Student: How can a binder grip a stretch of strands and loops where aromatic rings lie among both acidic and basic side chains? The target is a DUF1998 domain-containing protein from Bacillus, and the binder is a nanobody, numbered sequentially along its chain.

Target: MGTVMKLYRYTSESEITPSILIERNVKITIEPGKTLYTPLDVGCNKYDIRTIQVTNDSNVEAMLFMYDQKENGNQIYKSLSEKRTYDILAIPCEDKDHTNKVHLYIENRGVANSTFNVSMKAIRLS

Starting binder: EVQLLESGGGLVQPGGSLRLSCAASGRTFSSYAMGWFRQAPGKGREFVATINRDANFRYYGDSVKGRFTISRDNSKNTAYLQMNSLRAEDTAVYYCAASDSSRLGLTDASDYDYWGQGTQVTVSS

The predicted pose of the binder on its target:
């Protein structure tokens, strides 16, 4: 990682590679008590997740689970609780299926139909 | 309440495959998360796999990941465990289990309230 990825792209004159920072959002509407799947297009197969934020249009709670593969994947992230809406992280991930996606499962733990927005910031590693 | 009946167990050689079925009767099958556990002689019950009620989330124990596949067919009120590349250490009684919880990652036996009677799987050369 270290110097080559970051420093090759930046010293005083060489620009940090414009694609090293990944910012992604997805919205999904979920009935109460249901868990729905949605992919999030990361655009690469190796990355380091730095922030996750889950917000919604009401005071409804959710759990977010993230996997590096849709089938038989490793769980790379799980909400600490349904009330936590922002995490600062350092999670190196690899999508071995080369789909360029991370796989999200969002459970609506409230009693109302709600629209959730999941926001991710990550660092491209490949 | 739901009643569960496993089938498909038997004797198989190492490297072989079996498909276990878990037929459910009683209350609506589609409202339950389903799990598979196994118990080898002299050991505690080990988590094998779970599938949520919506059939869009699956999770596996480390010892079986990549070899076993859990699935369900809500129209047939049946859950399945496809077991490939079987090894001697997979020899056990396999139990299916059901939970009305909507949570993901139901990996403890205590997460499940309804259990089948078990089916024997023996992997022997």
């Amino acid at each position: 990682m270290g110097t080559v990825m970051k420093l090759y792209r930046y010293t005083s004159e060489s620009e940090i590679t414009p694609s090293i920072l990944i910012e992604r959002n997805v919205k999904i509407t979920i009935e109460p008590g249901k868990t729905l799947y949605t992919p999030l297009d990361v655009g690469c197969n190796k990355y380091d997740i730095r922030t996750i934020q889950v917000t919604n249009d009401s005071n409804v709670e959710a759990m977010l689970f993230m996997y590096d593969q849709k089938e038989n994947g490793n769980q790379i992230y799980k909400s600490l609780s349904e009330k936590r809406t922002y995490d600062i992280l350092a999670i190196p991930c690899e999508d071995k299926d080369h789909t360029n996606k991370v796989h999200l499962y969002i459970e609506n733990r409230g009693v109302a139909n709600s629209t959730f927005n999941v926001s991710m910031k990550a660092i491209r590693l490949s | 309440e739901v009643q569960l009946l496993e089938s498909g167990g038997g004797l198989v050689q190492p490297g072989g495959s079996l498909r276990l079925s878990c037929a459910a009767s009683g209350r609506t099958f589609s409202s339950y998360a389903m799990g598979w556990f196994r118990q080898a002689p002299g050991k505690g019950r080990e988590f094998v796999a779970t599938i949520n009620r919506d059939a869009n989330f699956r999770y596996y124990g480390d010892s079986v990941k990549g070899r076993f596949t859990i699935s369900r067919d809500n129209s047939k009120n049946t859950a399945y465990l496809q077991m490939n590349s079987l090894r001697a250490e997979d020899t056990a009684v396999y139990y299916c289990a059901a939970s009305d919880s909507s949570r993901l990652g139901l990996t403890d036996a205590s997460d499940y309230d309804y259990w089948g009677q078990g089916t024997q799987v023996t992997v022997s050369s």

Tutor: It has to cover oily surface while satisfying the polar groups nearby. The starting design approaches mainly with CDR2 and CDR3. All structures and binding outcomes here are computed, not measured.

Student: Does L104Q, in CDR3, leave binding better or worse?

Tutor: Worse, by prediction. The binder's L104 rests against target T35, F65 and Y105, while the glutamine variant has no reliable pose. A polar amide probably suits that aromatic patch poorly, so leucine stays.

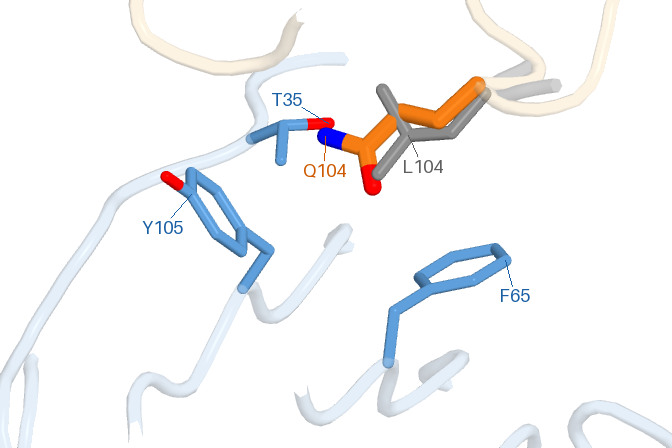
L104Q, overlaid on the earlier pose, near T35, F65 and Y105, with the old side chain gray, the new one orange and target residues blue. The close-ups each come from a single predicted structure, whose polar contacts are dashed; the discussion ignores those that don't recur across predictions.

Student: Is the target held more firmly with D54T, in CDR2?

Tutor: No, less firmly in the model. D54 forms a salt bridge with target K34 and a hydrogen bond to the T35 backbone. Threonine cannot supply that charge, which may be why no dependable pose emerges. D54 stays.

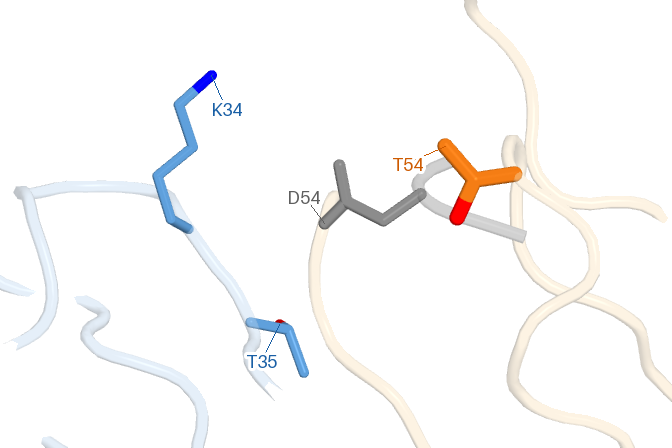
D54T beside target K34 and T35.

Student: Does R103Y, in CDR3, bring stronger binding?

Tutor: Yes, stronger binding is predicted, and this becomes the current lead. Arginine lies against target R109, whereas tyrosine only grazes K78. With so little new contact, the benefit may come from removing a positive charge near basic residues.

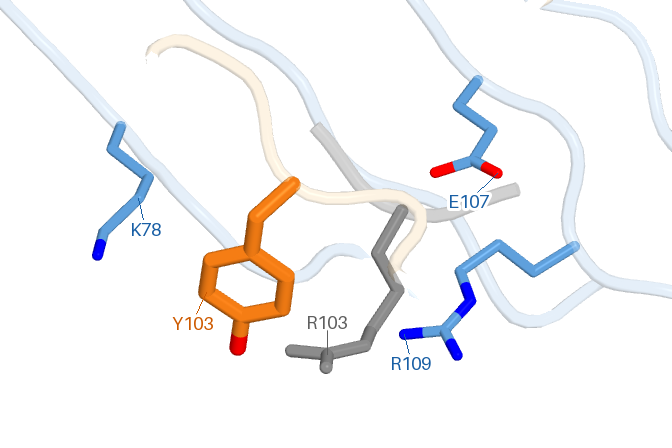
R103Y with target K78, E107 and R109.

Student: Is binding impaired by S101A/Y103D, both in CDR3?

Tutor: Not at all; it is predicted to be greatly enhanced, and both edits carry forward. D103 replaces tyrosine's glancing touch with a salt bridge to target K78 and a hydrogen bond to Q75. Neither serine nor alanine at 101 makes steady contact. The charge pairing is an attractive explanation, but this round cannot separate the edits.

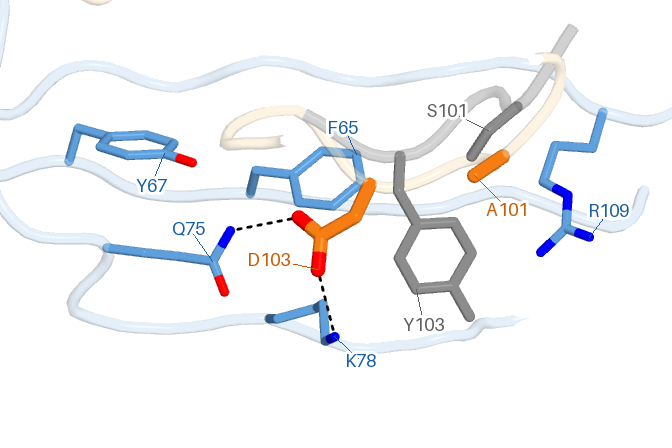
S101A/Y103D with target F65, Y67, Q75, K78 and R109.

Student: How does S102F, in the same loop, alter the interaction?

Tutor: The modelled interaction is enhanced, so F102 joins the current lead. Serine by now only brushes target F65, E107 and R109. Phenylalanine lies across E61, A62, M63, E107 and R109, and binder L104 gains contact with Y67. The ring probably covers methionine and the carbon stems of the charged residues, surface that serine leaves open.

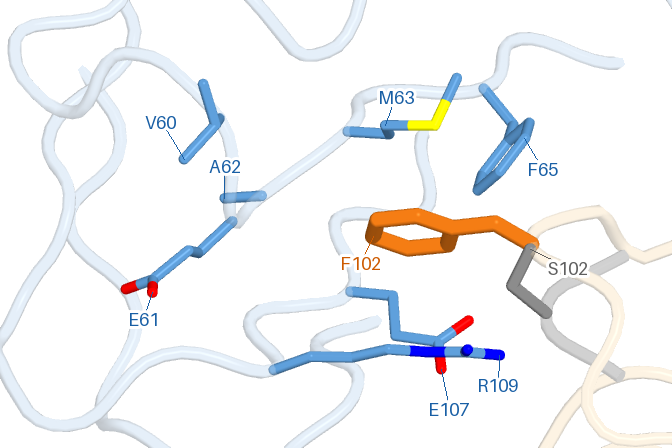
S102F with target E61, A62, M63, E107 and R109.

Student: Is binding better or worse with F57L, in CDR2?

Tutor: Far worse, the predictions say, so F57 stays. Both side chains sit against target Y67 and Y105, and the variant even adds contacts through binder N56 and Y59. The contacts don't explain the loss; perhaps a flat ring fits those tyrosines better.

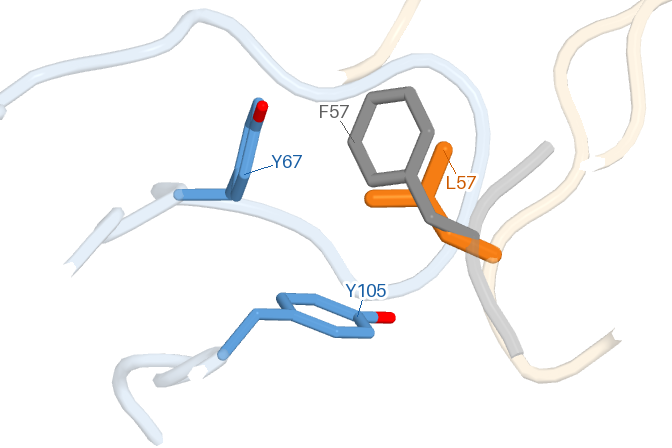
F57L beside target Y67 and Y105.

Student: Does D103R hold the target more firmly than the current lead does?

Tutor: No, far less firmly by computation. The bonds to target Q75 and K78 vanish, and arginine merely skims E107 and R109. Binder F102 picks up contacts, but R53 loses its salt bridge to E107 and L104 leaves Y67. Reversing the charge seems to unsettle the wider interface, so D103 stays.

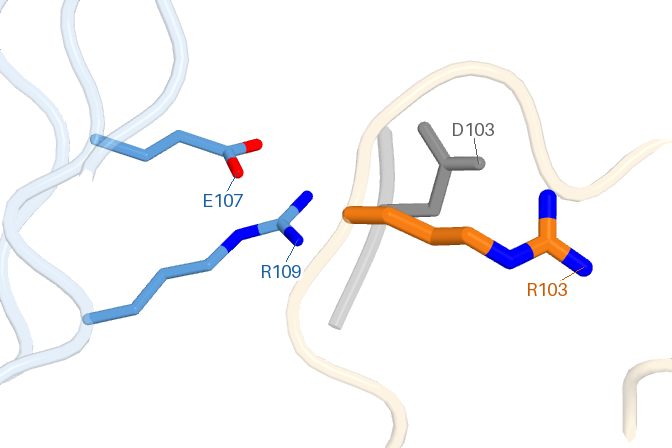
D103R near target E107 and R109, with the old binder overlaid on the new pose.

Student: Does L104I strengthen binding?

Tutor: No, predicted binding weakens sharply, and leucine stays. Isoleucine keeps target F65 and Y105, trades Y67 for T35 and E107, and makes backbone hydrogen bonds to E107 and R109. However, binder N56 loses its backbone bonds to K70 and Y105, and D103 loses Q75. Branching nearer the backbone may shift the binder, which suggests that shape matters as well as oiliness.

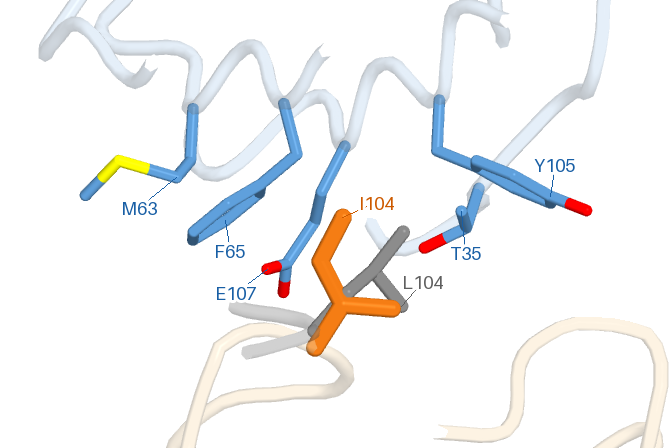
L104I with target T35, F65, Y105 and E107, with the old binder overlaid on the new pose.

Student: Does F102G impair binding?

Tutor: Yes, severely in the model, so F102 stays. The ring's broad contact shrinks to a faint touch on target R109. Binder D103 swaps its Q75 bond for one to T35, and N56 loses Y37 and K70. Glycine probably both uncovers the surface and loosens the loop.

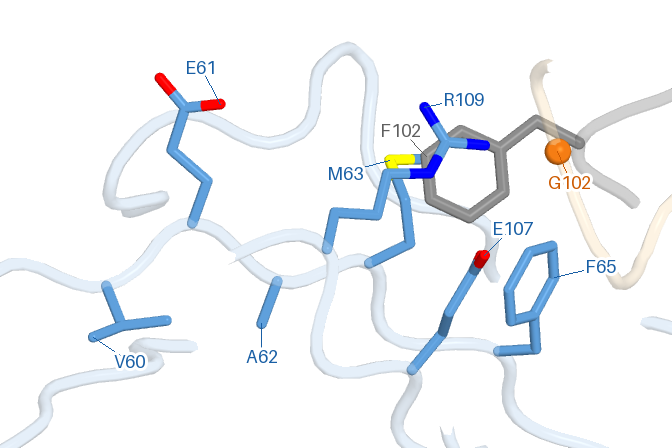
F102G with target E61, A62, M63, E107 and R109.

Student: What does D103H do to the interaction?

Tutor: It diminishes the predicted interaction, and the current lead stands. Histidine is close to target F65, Q75 and K78 but hardly engages them. Being mostly neutral, it presumably cannot replace aspartate's salt bridge, and the hydrogen bond goes too.

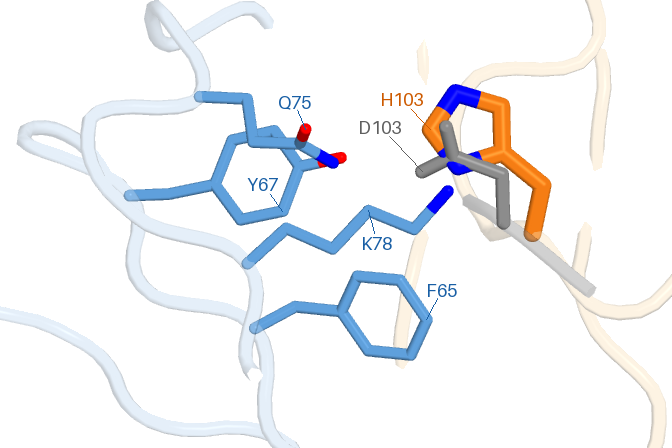
D103H with target F65, Y67, Q75 and K78.

Student: Is D103V better or worse than the current lead?

Tutor: Far worse, as computed, so aspartate remains. Valine gives up target Q75 and K78 for a slight brush with E107. Alongside arginine and histidine, it suggests that this position needs a negative charge able to accept hydrogen bonds.

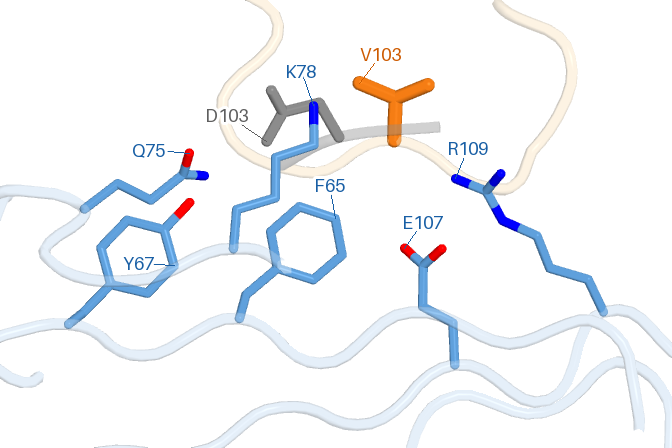
D103V with target Q75, K78, E107 and R109.

Student: Does N56S/Y59F, in CDR2, tighten the hold?

Tutor: No, the predicted hold is much looser, and neither edit is kept. N56 bonds to the target's T35 backbone, rests on Y37 and uses its own backbone to bond with K70 and Y105. Serine only grazes T35 and Y105. Either ring at 59 contacts N72, while binder L104 loses Y67. The asparagine network is the likelier cause, though neither edit is tested alone.

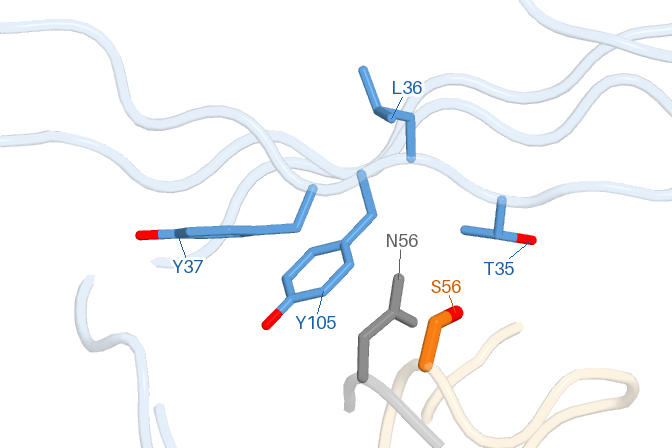
N56S with target T35, L36, Y37 and Y105.

Student: Does R53Y, also in CDR2, give stronger binding?

Tutor: No, computed binding is much weaker, with no trustworthy pose. R53 forms a salt bridge with target E107, although it also sits near positive R109. The attraction apparently outweighs the repulsion, and tyrosine cannot reproduce it. R53 stays.

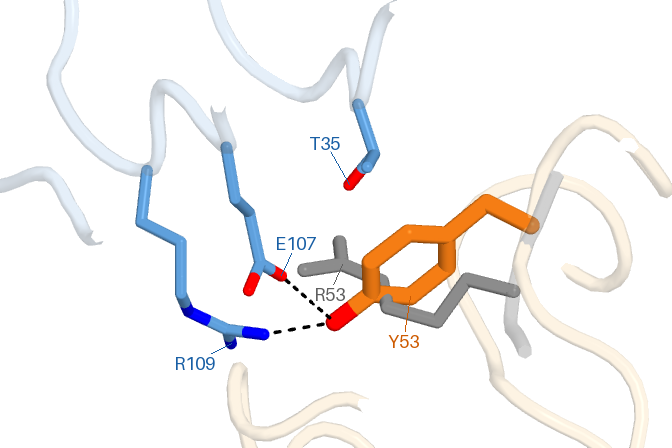
R53Y with target T35, E107 and R109.

Student: Is binding impaired by F102M/L104I?

Tutor: Yes, heavily, by prediction, and both are dropped. Methionine makes only light contact with target M63, K78, E107 and R109, in place of the ring's packing. Isoleucine again trades Y67 for T35, and binder N56 again loses its bonds to K70 and Y105. L104I is damaging on its own, so methionine's share is unclear.

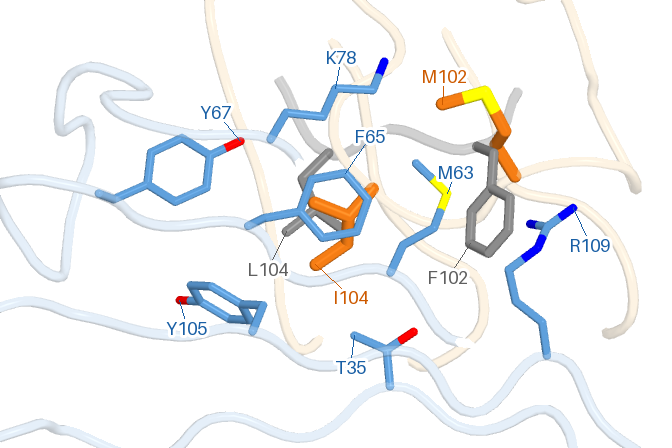
F102M/L104I with target T35, M63, F65, Y67, Y105 and R109.

Student: How does A101Y/F102L change the interaction?

Tutor: The predicted interaction is greatly diminished, so the current lead stands. There, A101 bonds through its backbone to target R109, beside the F102 ring. The variant has no reliable pose. Tyrosine might crowd the loop, or leucine might cover too little; the pair cannot tell us which.

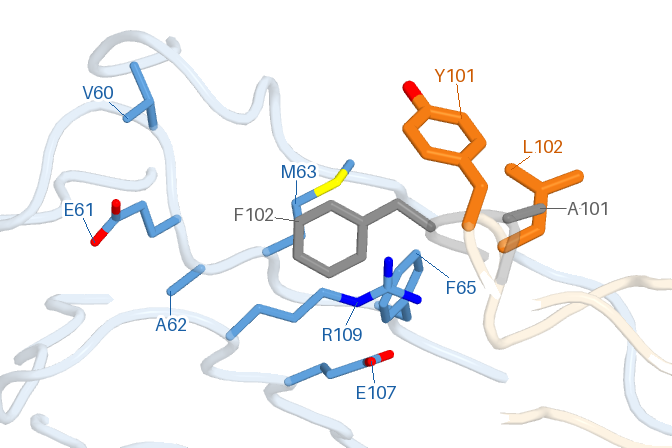
A101Y/F102L, overlaid on the earlier pose, with target E61, A62, M63, E107 and R109.

Student: Does N52E, in CDR2, leave binding better or worse?

Tutor: Far worse in the predictions, and N52 stays. It scarcely touches target T35, yet glutamate yields no dependable pose. Direct contacts don't explain this; the added length or charge may disturb CDR2.

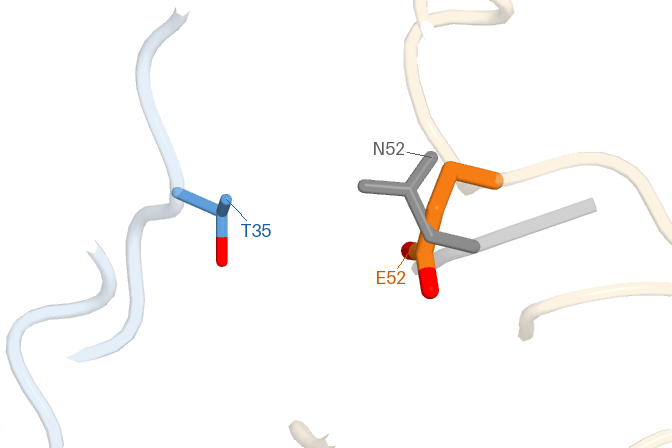
N52E beside target T35.

Student: Which design is best overall?

Tutor: The one from round five, carrying S101A/S102F/R103D. It has a confidently modelled interface and is predicted to bind far better than the start.

Final binder: EVQLLESGGGLVQPGGSLRLSCAASGRTFSSYAMGWFRQAPGKGREFVATINRDANFRYYGDSVKGRFTISRDNSKNTAYLQMNSLRAEDTAVYYCAASDAFDLGLTDASDYDYWGQGTQVTVSS

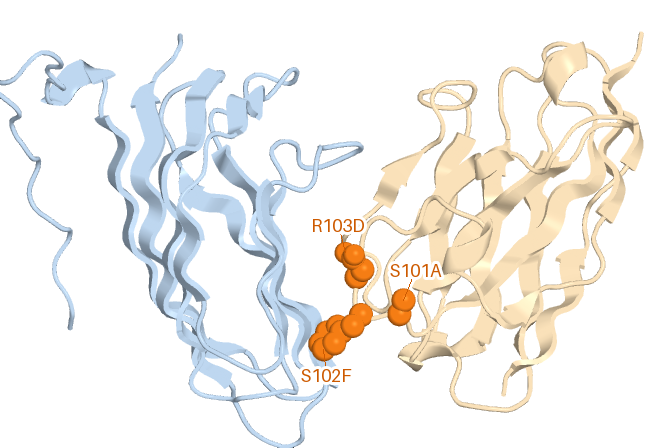
The final complex, with the target pale blue, the binder pale orange and side chains that differ from the start as orange spheres.

Student: So what does this target want from a binder?

Tutor: The predictions favor hydrophobic contacts of particular shapes, bordered by matched charges. In CDR3, that means phenylalanine at 102 over target M63 and its neighbors, aspartate at 103 for K78 and Q75, and leucine at 104 against F65, Y67 and Y105. In CDR2, they favor arginine at 53 for target E107, aspartate at 54 and asparagine at 56 along the T35 backbone, and an aromatic ring at 57 against Y67 and Y105.

They disfavor positive or neutral replacements at binder position 103, glutamine or isoleucine at 104, stripping the ring from 57 or 102, and glutamate at 52. They also warn against trusting added contacts when an edit breaks bonds elsewhere in the interface.